User: How does this starting antibody Fv sit on its target, competence protein ComEA from Oceanospirillales?

Starting design: VH: QVELVQSGAEVKKPGESLKISCKGSGYTFIDYYIGWVRQAPGKGLEWMGEIKALFNHIEYSPSFQGQVTISADKSISTAYLQWSSLKASDTAMYYCARTEEDSTYYAYWGQGTLVTVSS VL: DIALTQPASVSGSPGQSITISCTGTSSDLGDNNDVSWYQQHPGKAPKLMIYEVSKRPSGVSNRFSGSKSGNTASLTISGLQAEDEADYYCSSFFNSGNPPVFGGGTKLTVL

Target: MIKHFFTALLVLILSTSSMAFAEGKSAKININTASAKTLDKELKYVGETIAKRIVEYRRKHGNFSSIEELSNVRGIGKKVVEANKKNVVVQ

Here is the predicted structure of the unmutated complex.
């Protein structure tokens, strides 16, 4: 039990270090696979409510074909798309 | 100035087809949702569905899925509501409405199209 | 069966305050702030009165106010006037991306 707790904590610490590394290069957010928590944290002008709508949109309507399609999610407009387009991929 | 202008009143018989229109002006048509709202005589508002012409994104209310077709022609900034076979119960006022940017509420409304379906 | 429940009618005298309720589930109302209110006079298109629970569009009187507590949204009209006699609808957009829904509507009578 304690071993698993320390392992989870180490993974979290290493994850933050990896995020710092990825942030400095070409770490991009895949809007077709990223969790709502990741979208909330990493996308500019996107909070918890909007992040959940992104995930629900792709679940219901299929994968996004482009970053511009994000604007079909209620609460996301052209301003939000422009702010994030350099840091997002649709793979 | 945002404006939504709907096609004129219709008197139809059961079994006939119908396509009514909602022309938007004063804004970039493909960037906003246009919703369709039904109001039967003496009844409340019922959301039927919506379209955003950007990537042809269409959503239907479960109550109207398969009963109507929502479409748009972005070259003339026009949304449509269409029946292949009208029923008497389709007699109602039909409104189109547009959201604000980045919003979930209908700030702009068309004047309504009265559809009467009777023998 | 997802529904926003409103009283069928309310009434008040000129100068009084009245409140119209709109009750849903936690997923319909409690967990989101995308609640709006529409006024409709006979033969007219609906008009947006309140958006995002409590915000008023430009040109809407400050006699109209909105609030939400738990799973109930409320529209309050103070200083009731004859022209306030109309039908009122609440609407909510779900966080889960479900389509918007209208309440059943409330007929306000000014006596």
């Amino acid at each position: 039990m304690i071993k698993h707790f320390f392992t989870a904590l180490l993974v979290l610490i290493l994850s933050t270090s990896s995020m710092a590394f990825a942030e400095g290069k070409s770490a991009k957010i895949n809007i077709n696979t990223a969790s709502a928590k990741t979208l909330d944290k990493e996308l500019k002008y996107v909070g918890e409510t909007i992040a959940k709508r992104i995930v629900e949109y792709r679940r219901k309507h299929g994968n996004f074909s482009s970053i511009e399609e994000l604007s079909n999610v209620r609460g996301i407009g052209k301003k939000v798309v422009e702010a994030n387009k350099k840091n997002v991929v649709v793979q | 100035q945002v404006e939504l202008v709907q096609s004129g009143a219709e008197v139809k018989k059961p079994g006939e087809s119908l396509k009514i229109s909602c022309k938007g002006s004063g804004y970039t048509f493909i960037d906003y949702y246009i919703g369709w709202v039904r109001q039967a005589p003496g009844k409340g508002l019922e959301w039927m569905g919506e379209i955003k012409a950007l990537f042809n994104h269409i959503e239907y209310s479960p109550s109207f899925q398969g009963q109507v077709t929502i479409s748009a022609d972005k070259s003339i900034s026009t949304a449509y509501l269409q029946w292949s076979s009208l029923k008497a119960s389709d007699t109602a006022m039909y409104y189109c409405a547009r959201t604000e940017e980045d919003s979930t509420y209908y700030a702009y409304w068309g004047q309504g199209t009265l559809v009467t379906v009777s023998s | 069966d997802i529904a926003l429940t409103q009283p069928a009618s309310v009434s008040g005298s000129p100068g009084q305050s009245i409140t119209i309720s709109c009750t849903g589930t936690s997923s319909d109302l409690g967990d989101n702030n995308d609640v709006s209110w529409y006024q409709q006079h006979p033969g007219k298109a609906p008009k947006l009165m309140i958006y995002e629970v409590s915000k008023r569009p430009s040109g809407v009187s400050n006699r109209f106010s909105g609030s939400k507590s738990g799973n109930t949204a409320s529209l309050t009209i103070s200083g009731l006037q004859a022209e306030d006699e109309a039908d009122y609808y609440c609407s909510s957009f779900f966080n889960s991306g479900n389509p918007p829904v209208f309440g059943g509507g409330t007929k306000l009578t000014v006596l």

Model: The predictions cannot place it reliably. All structures and binding effects here are computed and would need confirming by experiment. Residues are numbered sequentially along each chain, and each trial modifies the best design so far, called the template.

User: Is heavy-chain aspartate 31 to asparagine an upgrade for binding?

Model: Asp31 lies in CDR-H1, with no contacts that can be assigned. The mutation is a predicted downgrade. It removes a negative charge while keeping the shape, but the pose remains uncertain, so contacts cannot explain the loss.

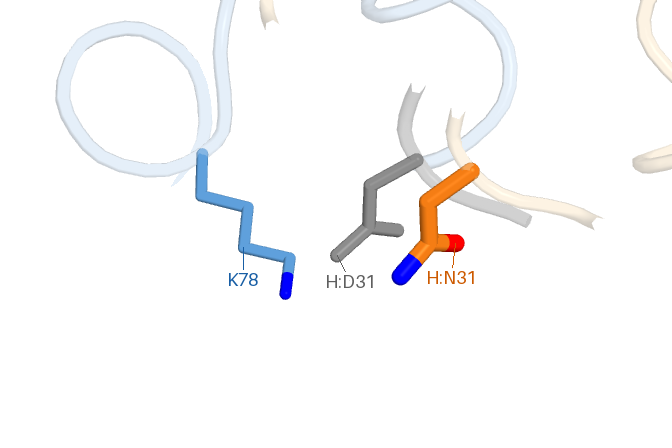
Heavy-chain aspartate 31 to asparagine near target Lys78, with the old side chain gray, the new one orange and target residues blue. These views use one predicted model apiece and draw its polar contacts as dashes; only those that persist from model to model count as bonds in the text.

User: What is the expected outcome of heavy-chain lysine 52 to leucine with phenylalanine 55 to asparagine?

Model: Neither CDR-H2 residue has a known partner in the template. Binding is probably diminished. The variant has no dependable pose either, and the effects of losing a charge and a ring cannot be separated.

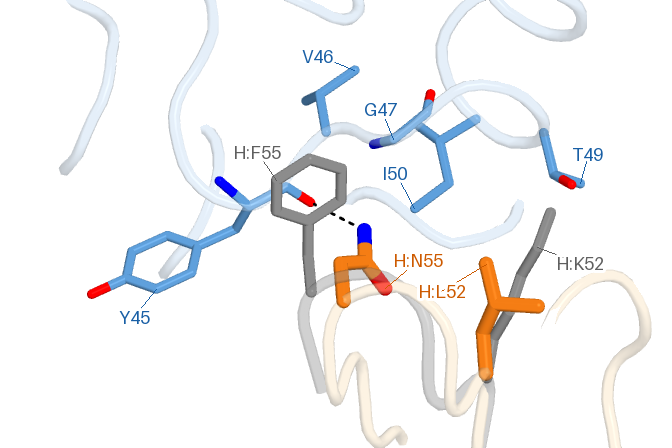
Heavy-chain lysine 52 to leucine and phenylalanine 55 to asparagine near target Tyr45, Thr49 and Ile50, with the old binder overlaid on the new pose.

User: Is heavy-chain lysine 52 to serine with aspartate 102 to leucine worth pursuing?

Model: These charged residues sit in CDR-H2 and CDR-H3, their contacts unresolved. The variant is predicted to bind worse. Its placement is also unclear, leaving no structural explanation.

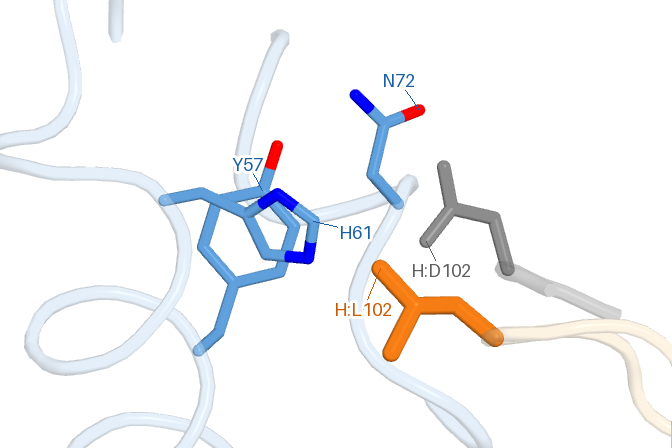
Heavy-chain aspartate 102 to leucine near target Tyr57, His61 and Asn72, with the old binder overlaid on the new pose.

User: Does heavy-chain aspartate 31 to phenylalanine with serine 103 to aspartate make a better binder?

Model: The old residues, in CDR-H1 and CDR-H3, have no reliable contacts. This is a poorer binder by prediction, again without a settled pose to say why. The starting design remains the template.

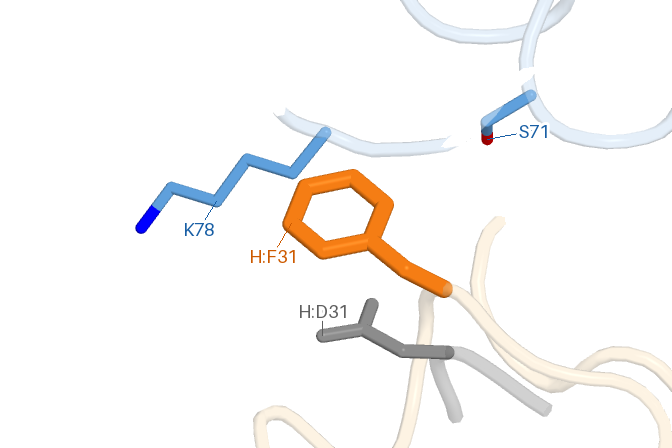
Heavy-chain aspartate 31 to phenylalanine, with target Ser71 and Lys78.

User: Does heavy-chain tyrosine 33 to phenylalanine give the target a stronger partner?

Model: Tyr33 is in CDR-H1, its partners likewise unknown. The prediction is a stronger partner, which becomes the template. A pose now emerges, with heavy-chain Phe33 resting against target Asn72 and Arg74. Only a hydroxyl is removed, so that group may crowd the site or be costly to bury.

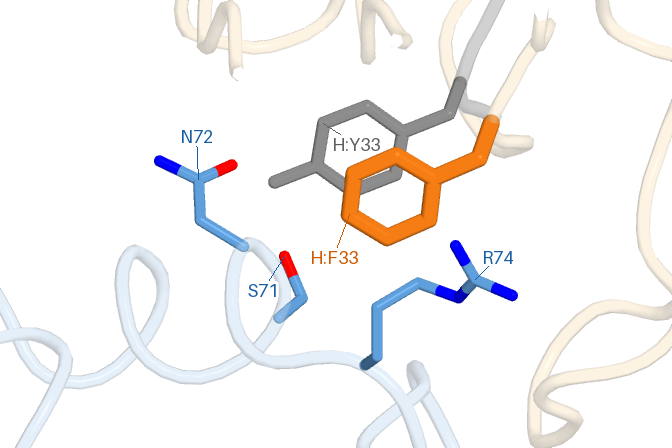
Heavy-chain tyrosine 33 to phenylalanine, with target Ser71, Asn72 and Arg74.

User: Is heavy-chain glutamate 50 to asparagine with light-chain aspartate 34 to isoleucine an upgrade?

Model: Both acids form salt bridges, Glu50 in CDR-H2 with target Arg74 and Asp34 in CDR-L1 with target Arg53. Replacing them is a large predicted downgrade, and the pose becomes uncertain again. Losing two charge pairs is the likely cause, though each one's share is unknown.

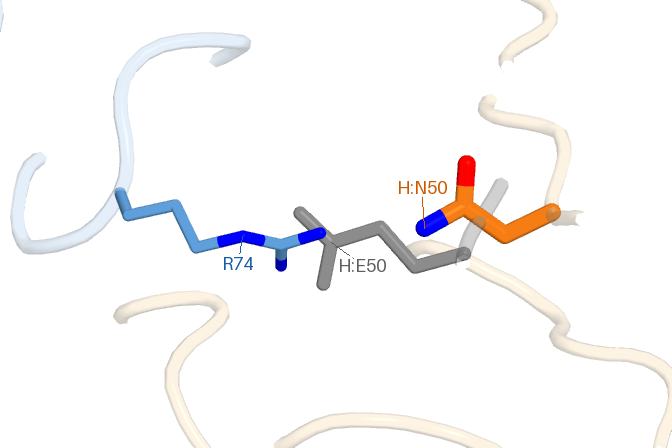
Heavy-chain glutamate 50 to asparagine, with target Arg74.

User: What should I expect from light-chain asparagine 95 to serine?

Model: Asn95, in CDR-L3, lies against target Lys52. Binding is probably about unchanged, so the template stays. Serine touches target Thr49 as well as Lys52, suggesting that either small polar side chain fits beside this helix.

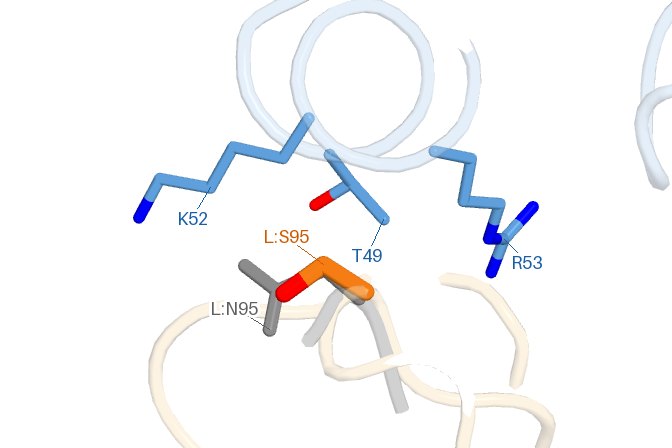
Light-chain asparagine 95 to serine, with target Thr49, Lys52 and Arg53.

User: Is heavy-chain phenylalanine 33 to histidine with lysine 52 to leucine worth pursuing?

Model: Heavy-chain Phe33 contacts target Asn72 and Arg74, while heavy-chain Lys52 touches target Ser71 and hydrogen-bonds to its backbone. Predicted binding is essentially unchanged, so the pair is not kept. Histidine lies against target Arg74 and hydrogen-bonds to it, while leucine only grazes target Glu56. The new hydrogen bond may offset the lost one.

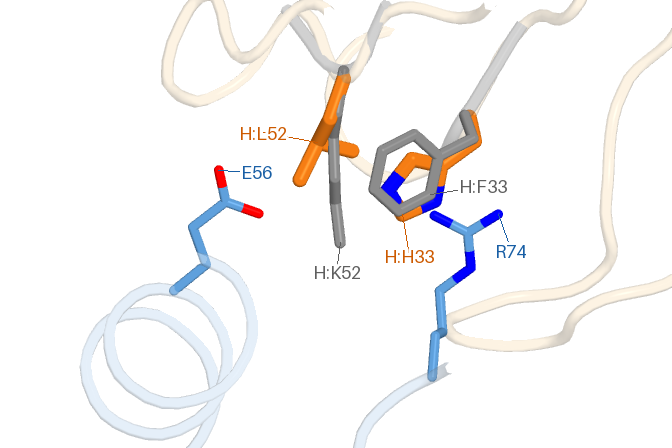
Heavy-chain phenylalanine 33 to histidine and lysine 52 to leucine near target Glu56 and Arg74, with the old binder overlaid on the new pose.

User: Does heavy-chain glutamate 59 to glutamine with tyrosine 106 to leucine make a better binder?

Model: Glu59, in CDR-H2, forms a salt bridge with target Lys60 and a hydrogen bond with target His61. Tyr106, in CDR-H3, just brushes target Arg74. The variant is modelled as a poorer binder and cannot be placed reliably. Glutamine cannot keep the charge pair, which may matter, but so may the missing ring.

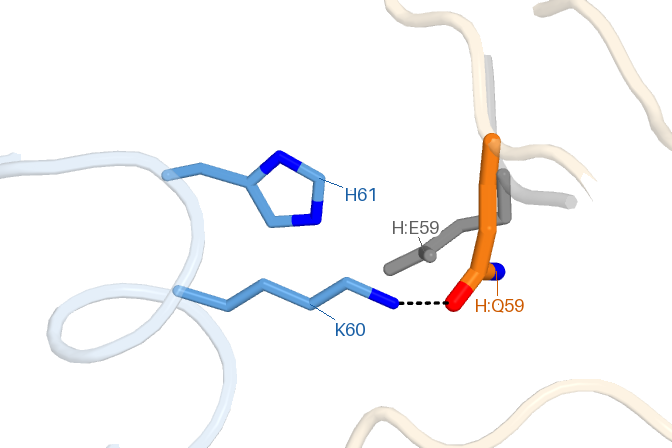
Heavy-chain glutamate 59 to glutamine, with target Lys60 and His61.

User: Does changing heavy-chain tyrosines 105 and 106 to phenylalanine give a stronger partner?

Model: Both CDR-H3 residues make only glancing contact with target Arg74. The prediction is an equivalent partner, and the template stays. In the heavy chain, Phe105 has no lasting contact, Phe106 still skims target Arg74, and Asp102 gains contact with target Lys79. The two hydroxyls seem to contribute little in this pose.

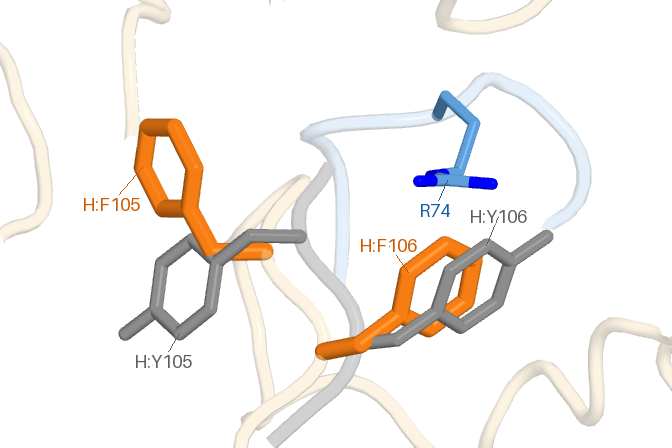
Heavy-chain tyrosines 105 and 106 to phenylalanine, with target Arg74.

User: Is light-chain aspartate 34 to tryptophan with serine 96 to lysine an upgrade?

Model: Light-chain Asp34 pairs with target Arg53, and Ser96, in CDR-L3, scarcely reaches target Glu56. This is a predicted sideways move and is not kept. Tryptophan lies against target Ile50 and Gly75, while lysine finds no steady partner.

The heavy chain adjusts too. Its Asp102 and Ser103 gain backbone hydrogen bonds with target Gly75 and Arg74, respectively, but its Phe33 and Glu50 lose packing against target Arg74, as does its Lys52 against target Ser71. Gains and losses plausibly cancel.

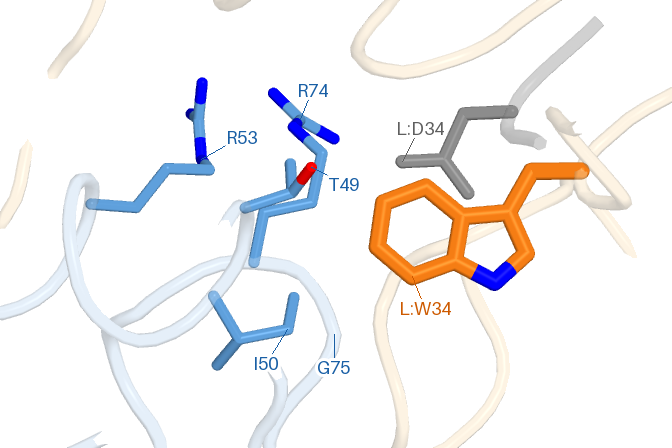
Light-chain aspartate 34 to tryptophan, with target Ile50, Arg53 and Gly75.

User: What is the expected outcome of heavy-chain histidine 57 to glycine with light-chain proline 100 to aspartate?

Model: His57, in CDR-H2, sits against target Tyr57, His61 and Asn72. Pro100, in CDR-L3, lightly touches target Arg74. Predicted binding improves greatly, and both mutations enter the template.

The new residues explain little directly: glycine grazes target Asn72, and aspartate has no steady contact. Elsewhere, heavy-chain Phe33 gains packing against target Val73, heavy-chain Asp102 hydrogen-bonds to the backbone of target Val80, and heavy-chain Ser103 bonds backbone to backbone with target Gly75. Removing a bulky ring or a rigid proline may let the loops settle better, but this trial cannot divide the credit.

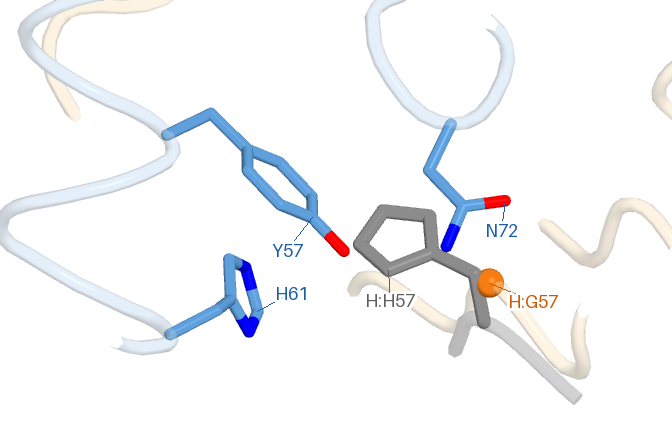
Heavy-chain histidine 57 to glycine, with target Tyr57, His61 and Asn72.

User: Is heavy-chain aspartate 102 to tryptophan with light-chain asparagine 95 to histidine worth pursuing?

Model: Heavy-chain Asp102 nestles against target Gly77, Lys79 and Val80, hydrogen-bonding to the backbone at Gly77 and Val80. Light-chain Asn95 now rests on target Arg53. The variant is predicted to bind far worse.

Tryptophan only skims target Gly75, Ile76 and Gly77, and histidine hardly meets target Lys52. New contacts form elsewhere with target Asn72 and Lys78, but heavy-chain Ser103 loses its backbone bond. Aspartate suits the exposed backbone amides at the start of a helix, so losing that fit is a likely cause, although the histidine may contribute.

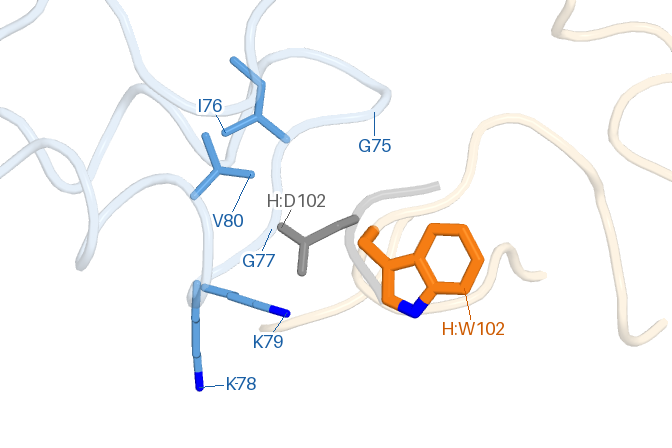
Heavy-chain aspartate 102 to tryptophan, with target Gly75 through Val80.

User: Does light-chain aspartate 34 to tyrosine make a better binder?

Model: In this template, light-chain Asp34 has no salt bridge and merely brushes target Thr49. The tyrosine version is predicted to bind better and becomes the template. Its ring lies against target Thr49 and Ile50, probably adding packing where the acid does little. The earlier isoleucine and tryptophan variants are not direct comparisons, since each gives up a salt bridge and carries a second mutation.

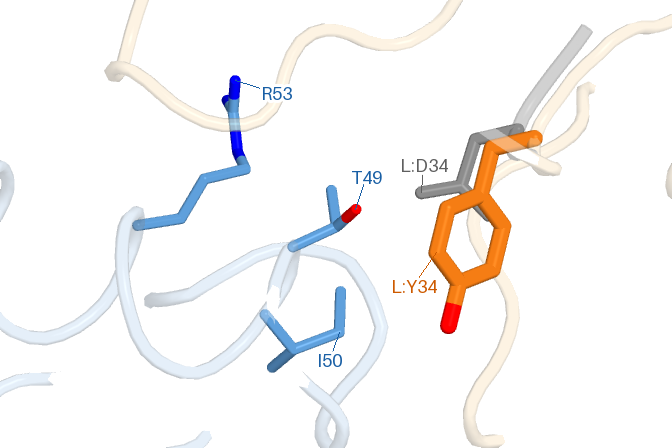
Light-chain aspartate 34 to tyrosine, with target Thr49, Ile50 and Arg53.

User: Does light-chain aspartate 100 to proline give the target a stronger partner?

Model: Light-chain Asp100 now lies against target Arg74 and forms a salt bridge with it. The prediction is a much weaker partner, so aspartate stays.

Proline still touches the arginine but cannot pair with its charge. Heavy-chain Phe33 loses packing against target Val73 and Arg74, and heavy-chain Glu50 against Arg74, although heavy-chain Lys52 gains hydrogen bonds to target Ser71 and Asn72. This single reversal suggests that the aspartate matters in its own right, perhaps by holding the arginine in place for the heavy chain.

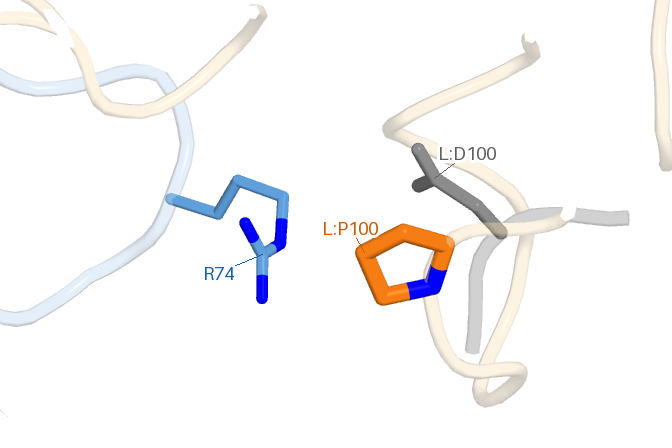
Light-chain aspartate 100 to proline, with target Arg74.

User: Which design ranks best overall?

Model: It combines heavy-chain tyrosine 33 to phenylalanine and histidine 57 to glycine with light-chain aspartate 34 to tyrosine and proline 100 to aspartate. Its predicted binding is far better than the starting design's, with moderate confidence in the modelled interface.

Final design: VH: QVELVQSGAEVKKPGESLKISCKGSGYTFIDYFIGWVRQAPGKGLEWMGEIKALFNGIEYSPSFQGQVTISADKSISTAYLQWSSLKASDTAMYYCARTEEDSTYYAYWGQGTLVTVSS VL: DIALTQPASVSGSPGQSITISCTGTSSDLGDNNYVSWYQQHPGKAPKLMIYEVSKRPSGVSNRFSGSKSGNTASLTISGLQAEDEADYYCSSFFNSGNPDVFGGGTKLTVL

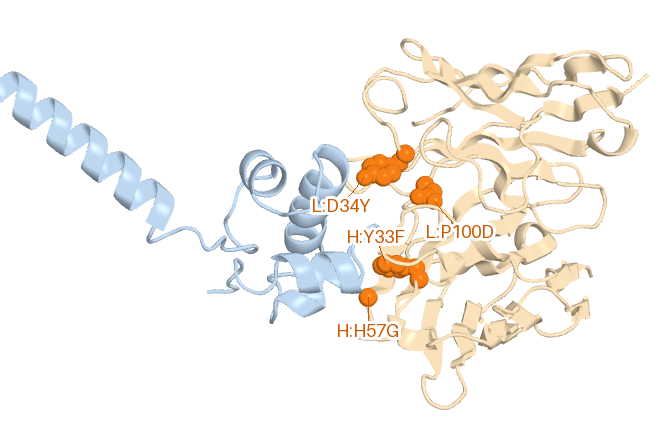
The whole final complex, with the target pale blue, the binder pale orange and side chains that differ from the start as orange spheres.

User: What does this target want from a binder?

Model: The predictions favor surrounding target Arg74 with acids and aromatic rings. Heavy-chain Glu50 and light-chain Asp100 supply the salt bridges, while heavy-chain Phe33 and Tyr106 and light-chain Phe93 supply packing. At heavy-chain position 33, phenylalanine is preferred to tyrosine, and histidine appears tolerable in the one pairing tried.

Around that center, they favor a short acid at heavy-chain 102 for the target backbone from Gly77 to Val80, and acids at heavy-chain 31 and 59 facing target Lys78 and Lys60, respectively. Tyrosine at light-chain 34 covers target Thr49 and Ile50, and a small polar residue suits light-chain 95. Glycine at heavy-chain 57 belongs to the best design, though its own contribution is never isolated.

The clearest changes to avoid are proline at light-chain 100 and the extra hydroxyl at heavy-chain 33. The predictions also disfavor removing the heavy-chain acids at 31, 50, 59 and 102, although for the last three the evidence comes only from paired mutations.